Stepwise mutation of an antibody Fv against 7,8-dihydroneopterin aldolase

The target is bacterial 7,8-dihydroneopterin aldolase; the sequence used may be one domain of it.

Target sequence: MSDLIRIVGVKAKGFHGVLESEQKRGQKFIVDVELRLTLSKLNDDLTKTVNYAQVAMVINDQITGKPQKLIESLAENIAVKILKDFKKVKSVKVTVHKPKAPIALNFKDIQVEIERSR

Starting antibody, heavy-chain and light-chain variable domains, each numbered sequentially: VH: QVHLVQSGAEVKEPGSSVTVSCKASGGNANISYMSWVRQAPGQGLEWMGGIISFLDIATSAQRFQGRVTFTADESTTTVYMDLSSLRSDDTAVYYCARHTYFPSKYIENSLVFVMESWGQGTLVTVSS VL: EIVMTQSPATLSLSSGERATLSCRASRSVKYGLAWYQQKPGQAPRLLIYDVTSRATGFSARFAGSGSGTEFTLTISSLQSEDSAIYYCQQNPELLPRTFGQGTKVEIK

The predicted pose of the binder on its target:
Amino acid sequence: MSDLIRIVGVKAKGFHGVLESEQKRGQKFIVDVELRLTLSKLNDDLTKTVNYAQVAMVINDQITGKPQKLIESLAENIAVKILKDFKKVKSVKVTVHKPKAPIALNFKDIQVEIERSR
Amino acid sequence: QVHLVQSGAEVKEPGSSVTVSCKASGGNANISYMSWVRQAPGQGLEWMGGIISFLDIATSAQRFQGRVTFTADESTTTVYMDLSSLRSDDTAVYYCARHTYFPSKYIENSLVFVMESWGQGTLVTVSS
Amino acid sequence: EIVMTQSPATLSLSSGERATLSCRASRSVKYGLAWYQQKPGQAPRLLIYDVTSRATGFSARFAGSGSGTEFTLTISSLQSEDSAIYYCQQNPELLPRTFGQGTKVEIK
Repeated sequence: MSDLIRIVGVKAKGFHGVLESEQKRGQKFIVDVELRLTLSKLNDDLTKTVNYAQVAMVINDQITGKPQKLIESLAENIAVKILKDFKKVKSVKVTVHKPKAPIALNFKDIQVEIERSR
Repeated sequence: QVHLVQSGAEVKEPGSSVTVSCKASGGNANISYMSWVRQAPGQGLEWMGGIISFLDIATSAQRFQGRVTFTADESTTTVYMDLSSLRSDDTAVYYCARHTYFPSKYIENSLVFVMESWGQGTLVTVSS
Repeated sequence: EIVMTQSPATLSLSSGERATLSCRASRSVKYGLAWYQQKPGQAPRLLIYDVTSRATGFSARFAGSGSGTEFTLTISSLQSEDSAIYYCQQNPELLPRTFGQGTKVEIK
């Protein structure tokens, strides 16, 4: 069983979506991640864990970066990038929120959640 | 492919203040991690400070503490440097720079943040 | 605050020669070191990060080395377009970021 680091609520404007209006005007997206890794025997040594500020920077860069048609693709890209950049992460769960999706329905949120492992 | 365009040259009186703007455009034009670097005539580069806006982290080099403020406007993708109590030795070219990152080859699970994209520079002349 | 000291101040060499630029930190920066190139009238350009990693657009003629307090930039087979000022910079995980005073490389 692995320990967890959670980063919740990384919020930024992105241009993901299939609609032209989404691709031109953009909207806010929110991303949560759970990083599974071993946190025992750190001896208060930052180099033996994962710097969550740096992970947040990666997430933010993906949200604001190249538009994807699907938030499933955004979630995949975030997971792949985290696993590539942070070797101690055994698996990552990524949740992408699209609360202002241009759908003519009354809802609080739309989410895609994926999990990837090395 | 990010382009950083800075405001034009300024001539200022001693004791006044200056604001230099830096607008990001192009590819991934976020301004989430920005630095300011200055260069006095015939002198080297001097890091002034930076801002990681979405983490609410801002710092300045000790010699500018109390005189410099960094702000960001996400809606216009523009950052600002405000320098107050100007002196003649503040005459310099002021650069904004946008950070990007790469995985470190030497420190496992760590990123290296670098100033990859630079503005064209803004000459601020403080008259004597 | 860490002081970065570069030597020599000016390096004047013929085309094709090897240039060696030194950078010393007042305290260990481990592997947190970058190099920038600046040509006259231009903004600085990232050259090397993480001690040895070249930025996109620079040839293998540029090589970085070192660790701790002692770092070197080597330019093999110096070319006219390499005439510039080169700055080392303390480049930790997060702020602050101190520059060296620079080494000017000139082609005779």

All structures and all judgements of binding in this document were computed, not measured in the laboratory.

Step 1. Three mutations were made to the starting antibody: heavy-chain Y33->H (CDR-H1), heavy-chain N109->D (CDR-H3) and light-chain P96->L (CDR-L3). The combination ranked better and became the incumbent. Heavy-chain N109 had packed against target V50, F86, K87 and K88 and hydrogen-bonded to the backbone of K87 and K88. D109 kept most of this and added a modelled salt bridge to K88. Heavy-chain H33 still packed on target M57, as Y33 had, and light-chain residue 96 had no steady contact in either form. Heavy-chain N28 lost its hydrogen bonds to target D61 and T64. A negative charge beside two lysines plausibly helped, but the three mutations were not separated.

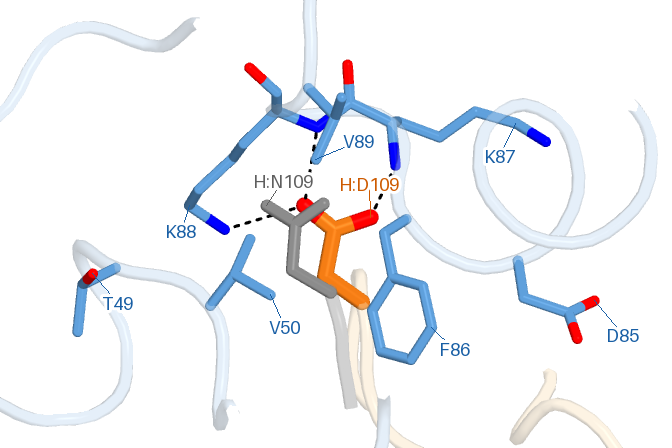
Close-up of heavy-chain N109->D, with the old side chain in gray, the new one in orange and target residues, including F86, K87 and K88, in blue. Throughout, dashed lines are the polar contacts of just the one model drawn; some don't hold up in repeat predictions, and the text doesn't count them.

Step 2. Light-chain L94->N, in CDR-L3, was tested alone. It is expected to hurt binding, so the incumbent stayed. L94 had made only slight contact with target A53, Q54 and M57, and N94 made none that was steady. Heavy-chain F54 also lost its packing on target V10. The likely reason is that a polar amide is a poorer neighbor than leucine for the greasy side chain of M57.

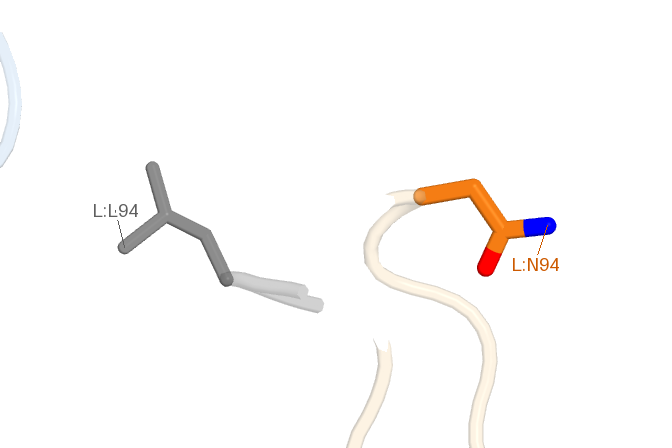
Close-up of light-chain L94->N, with the old binder laid onto the new pose and no target residue close enough to be drawn.

Step 3. Heavy-chain S110->V, in CDR-H3, was made alone. Predicted binding was stronger, and V110 was carried forward in a new incumbent. The residue itself changed little at the interface, since both serine and valine only grazed target Q54. The visible difference lay two residues away, where heavy-chain E108 gained a modelled salt bridge to target K88. The valine may have acted indirectly, through the loop, but the contacts do not prove it.

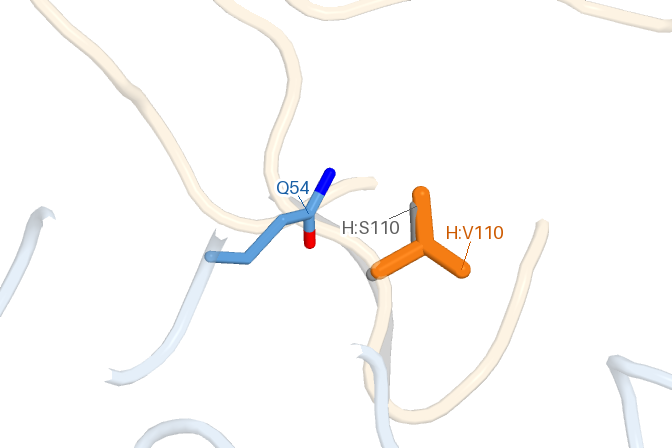
Close-up of heavy-chain S110->V beside target Q54.

Step 4. Heavy-chain F54->S, in CDR-H2, was the only mutation. It ranked far worse and was dropped. F54 had packed on target V10, A56, M57 and N60, whereas S54 kept only N60. Serine is too small and too polar to replace the ring, and the loss of that nonpolar contact probably accounts for the large drop.

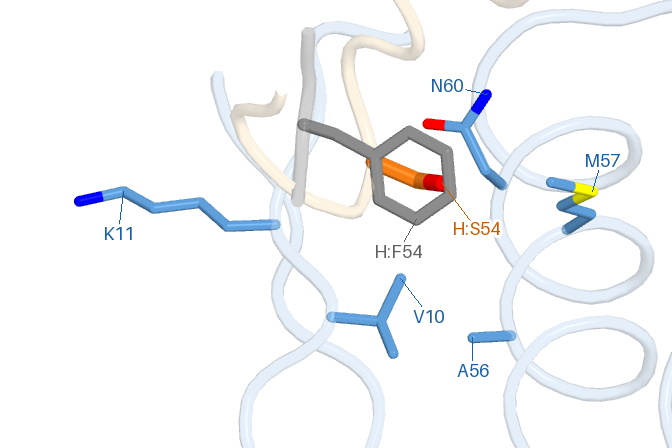
Close-up of heavy-chain F54->S, with target V10, K11, A56, M57 and N60 drawn.

Step 5. Four heavy-chain mutations were made together in CDR-H3: Y101->I, P103->N, D109->S and V110->N. The set is expected to be a weaker binder, and the incumbent was kept. Y101 had packed on target V58, D61 and K81 and hydrogen-bonded to D61; I101 packed on M57 and D61 only. S109 lost every steady contact that D109 had made with F86, K87 and K88, and the E108 salt bridge to K88 vanished too. N103 and N110 made only marginal contacts. Losing negative charge opposite the lysines is a reasonable explanation, though the share of each mutation is unknown.

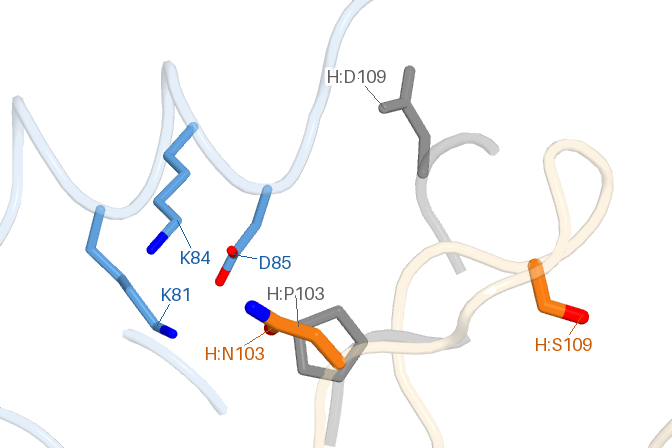
Close-up of heavy-chain D109->S and P103->N, with the old binder laid onto the new pose and target K81, K84 and D85 drawn.

Step 6. The next set joined heavy-chain F54->W in CDR-H2 with heavy-chain Y101->W and F113->V in CDR-H3. Predicted binding was far weaker, so none was kept. W54 retained all the target contacts of F54. W101 gained M57 but lost K81 and the hydrogen bond to D61, while V113 kept M57 but lost Q54. Unmutated heavy-chain H33 and I52 also lost their packing on M57. The bulkier ring at 101 may have disturbed its surroundings, but this set cannot show which mutation was responsible.

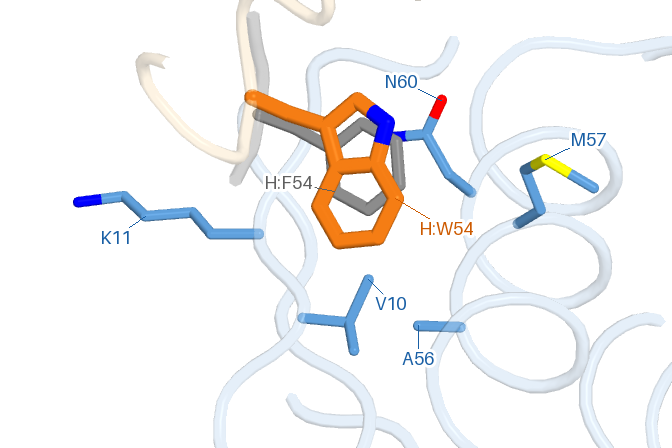
Close-up of heavy-chain F54->W, with target V10, K11, A56, M57 and N60 drawn.

Step 7. Heavy-chain H33->L in CDR-H1 was combined with heavy-chain V110->H and L111->Y in CDR-H3. The set ranked far worse, leaving the incumbent in place. This was not for want of contacts at the mutated positions: L33 still packed on target M57, H110 reached T47, and Y111 kept the contacts of L111 while adding V58 and a hydrogen bond to D85. Elsewhere, heavy-chain N30 stopped packing on T64, I52 on M57 and F54 on V10. Those losses fit the direction of the result, but the contacts do not fully explain its size.

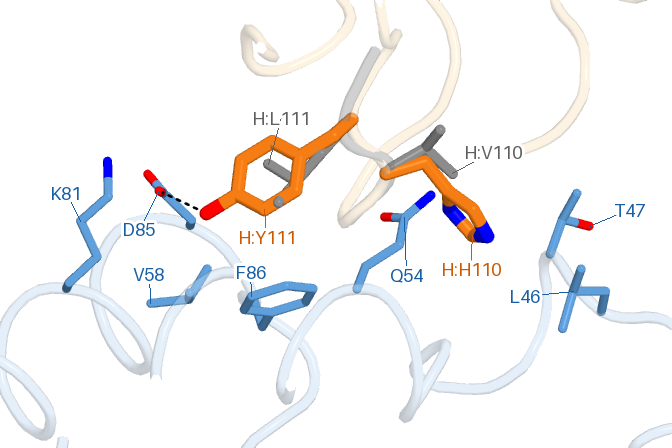
Close-up of heavy-chain L111->Y and V110->H, with target residues including T47, Q54, D85 and F86 drawn.

Step 8. Light-chain E93->D, in CDR-L3, was tested alone. It ranked about level with the incumbent, which was retained. Neither acid made steady contact with the target, although neighboring light-chain L94 now packed on M57. Shortening an acidic side chain that touches nothing would be expected to matter little.

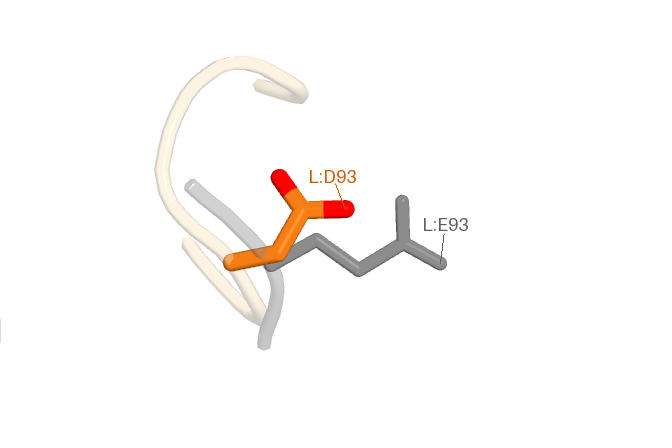
Close-up of light-chain E93->D, with no target residue close enough to be drawn.

Step 9. Three CDR-H3 mutations came together on the heavy chain: Y101->F, D109->N and L111->S. Together they are expected to hurt binding badly, and the incumbent was unchanged. The model gave no dependable placement for the mutant, so its new contacts cannot be read. At stake were the packing of Y101 on target V58, D61 and K81, the charge pairing of D109 with K88, and the packing of L111 on Q54, D85 and F86. The set removed both a negative charge and a sizeable nonpolar side chain, either of which could have contributed.

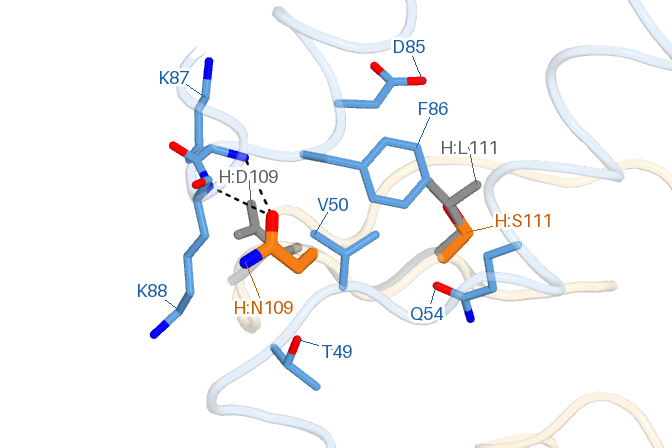
Close-up of heavy-chain D109->N and L111->S, with target residues including Q54, F86, K87 and K88 drawn.

Step 10. Heavy-chain E116->D, late in CDR-H3, was made alone. Predicted binding was essentially unchanged, and the mutation was not adopted. Residue 116 had no steady target contact before or after, and its charge was preserved, which is consistent with the flat result.

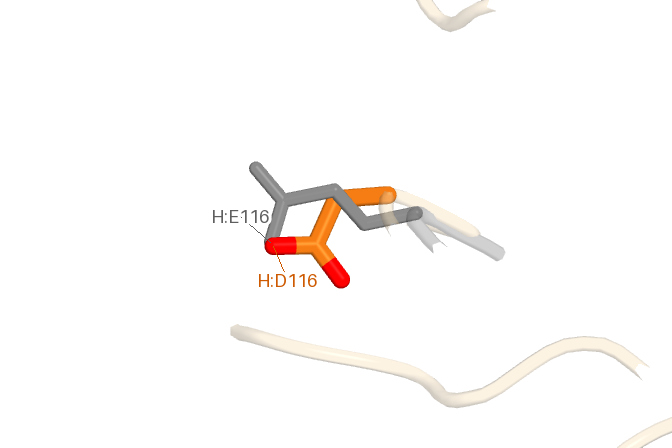
Close-up of heavy-chain E116->D, with no target residue close enough to be drawn.

Step 11. Light-chain T52->S, in CDR-L2, was another single mutation. It made no real difference to the ranking, so the incumbent remained. Both residues are small and hydroxyl-bearing, and neither steadily touched the target.

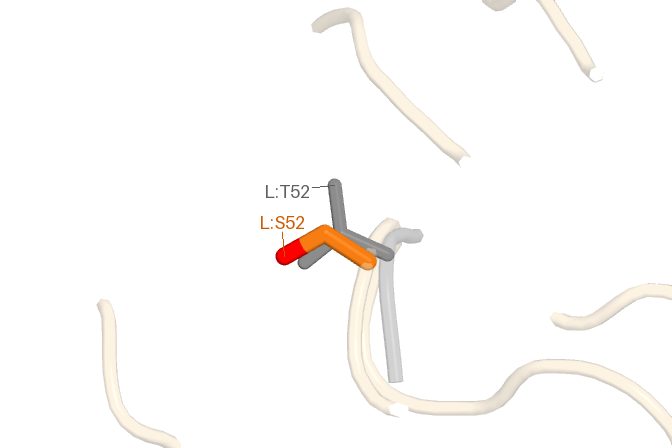
Close-up of light-chain T52->S, with no target residue close enough to be drawn.

Step 12. Heavy-chain Y101->R, in CDR-H3, was tested alone. It is expected to be a much weaker binder and was rejected. R101 formed a modelled salt bridge with target D61 and packed on M57, but the packing of Y101 on V58 and K81 was gone, as was that of heavy-chain H33 on M57. One salt bridge apparently did not repay the loss of the aromatic ring, and a positive charge is also a doubtful choice near K81.

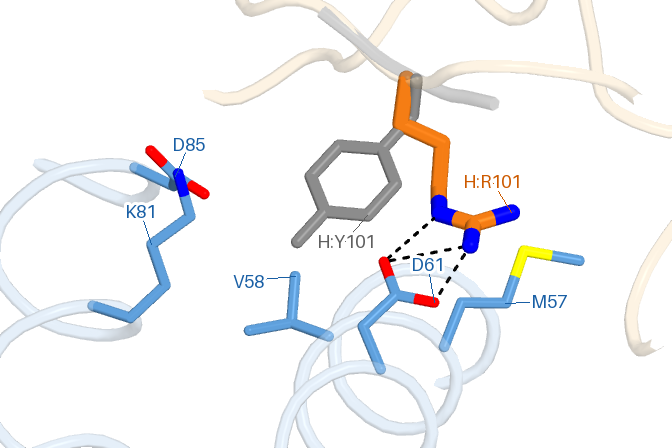
Close-up of heavy-chain Y101->R, with target M57, V58, D61, K81 and D85 drawn.

Step 13. Four mutations were combined: heavy-chain I31->V (CDR-H1) and Y101->F (CDR-H3), with light-chain T52->S (CDR-L2) and E93->D (CDR-L3). Predicted binding was stronger, and all four entered a new incumbent. F101 still packed on target V58 and D61, though it lost K81 and the hydrogen bond to D61. The other three positions had no steady contact in either form. Since T52->S and E93->D had each been neutral alone, the gain more likely came from the heavy-chain pair, but that is not proven. Phenylalanine keeps the aromatic ring without the polar hydroxyl, which may suit this site.

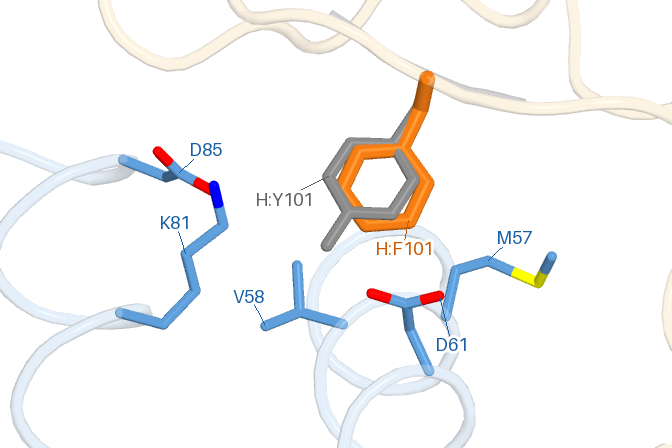
Close-up of heavy-chain Y101->F, with target M57, V58, D61, K81 and D85 drawn.

Step 14. Heavy-chain D56->G in CDR-H2 was joined by heavy-chain F101->Y and F113->Y in CDR-H3. This set ranked worse, and the incumbent held. Y101 regained packing on target K81, Y113 kept Q54 and M57, and residue 56 touched nothing steadily in either form. The one recorded loss was the packing of heavy-chain F54 on V10. The contacts give only a thin explanation.

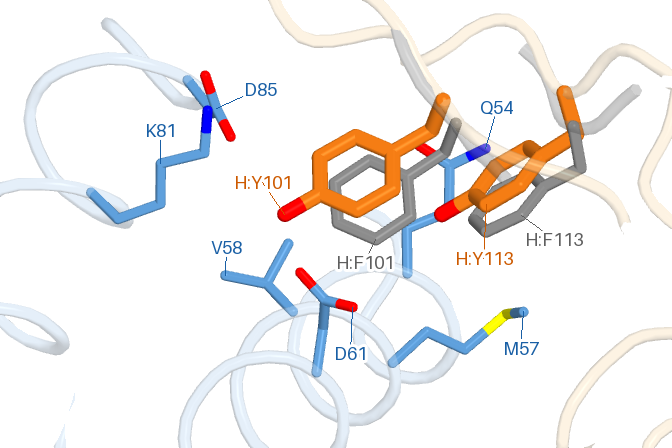
Close-up of heavy-chain F101->Y and F113->Y, with target residues including Q54, M57, V58 and D61 drawn.

Step 15. Heavy-chain F54->N, in CDR-H2, was made alone. Binding is expected to be weaker, so F54 stayed. N54 packed on target N60 and hydrogen-bonded to it, but contact with V10, A56 and M57 was lost. A new polar contact probably could not make up for the missing nonpolar surface.

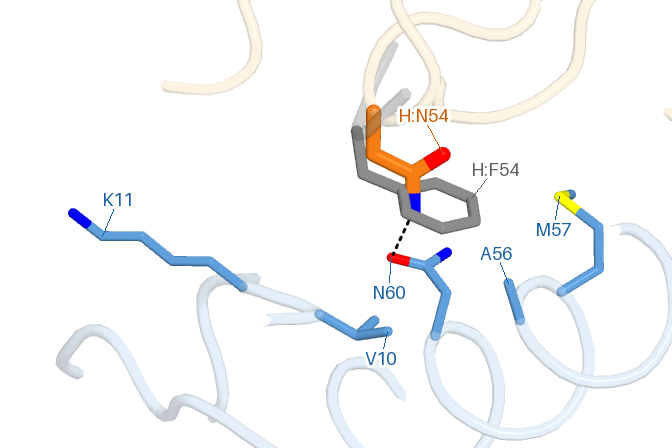
Close-up of heavy-chain F54->N, with target V10, K11, A56, M57 and N60 drawn.

Step 16. Heavy-chain H33->A (CDR-H1), F101->Y and L111->F (both CDR-H3) were combined with light-chain P92->L (CDR-L3). The set ranked far worse and was discarded. No reliable pose emerged, so its contacts cannot be compared. In the incumbent, H33 packed on target M57, F101 on V58 and D61, and L111 on Q54, D85 and F86, while P92 had no steady contact. Alanine offers much less surface than histidine, but the loss cannot be assigned to any one mutation.

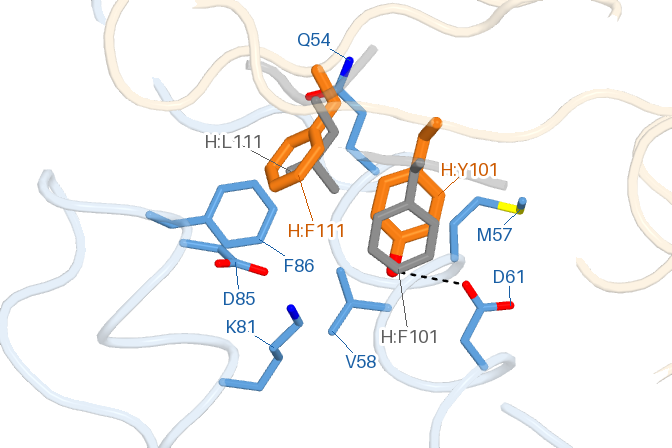
Close-up of heavy-chain L111->F and F101->Y, with target residues including Q54, V58, D61 and F86 drawn.

The incumbent from step 13 was the overall best, and it is predicted to bind far more strongly than the starting antibody.

Final antibody, heavy-chain and light-chain variable domains: VH: QVHLVQSGAEVKEPGSSVTVSCKASGGNANVSHMSWVRQAPGQGLEWMGGIISFLDIATSAQRFQGRVTFTADESTTTVYMDLSSLRSDDTAVYYCARHTFFPSKYIEDVLVFVMESWGQGTLVTVSS VL: EIVMTQSPATLSLSSGERATLSCRASRSVKYGLAWYQQKPGQAPRLLIYDVSSRATGFSARFAGSGSGTEFTLTISSLQSEDSAIYYCQQNPDLLLRTFGQGTKVEIK

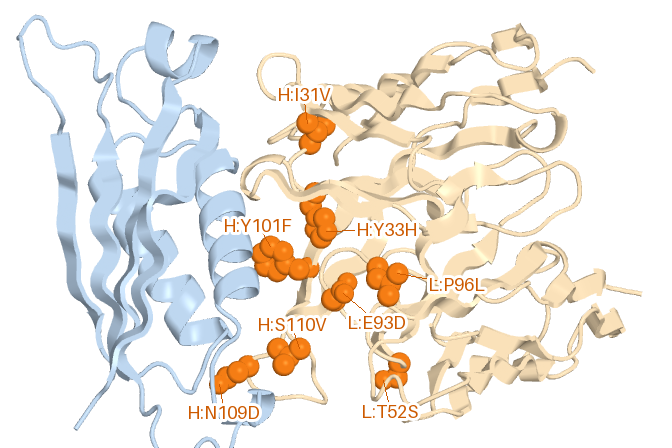
The whole final complex, with the target in pale blue, the binder in pale orange and the side chains that differ from the start as orange spheres.

What this target wants from a binder, as far as the predictions go, is a nonpolar center flanked by negative charge. The clearest case is heavy-chain position 54, where phenylalanine covers target V10, A56, M57 and N60; serine and asparagine each ranked worse alone. Tryptophan there was tried only within a losing set, so it remains open. At heavy-chain 101 the predictions favor an aromatic residue against V58 and D61, with phenylalanine in the best design, and they disfavor arginine. At light-chain 94, leucine is preferred to asparagine near M57.

Heavy-chain D109 suits the lysine pair K87 and K88. Its replacement by serine or asparagine occurred only in losing sets, so the case for the acid is sensible but not isolated. The same caution applies to heavy-chain L111, F113 and H33, whose replacements all fell in losing combinations; keeping them is the safer choice. Valine beat serine at heavy-chain 110, for reasons the contacts leave unclear. Heavy-chain N28, N30 and S32 supply polar contacts around N60, T64, G65 and K66, but they were never varied. Conservative changes at positions without steady contact, such as light-chain 52 and 93 and heavy-chain 116, had little predicted effect alone. The main things to avoid are small or polar residues in place of F54, and a positive charge at heavy-chain 101.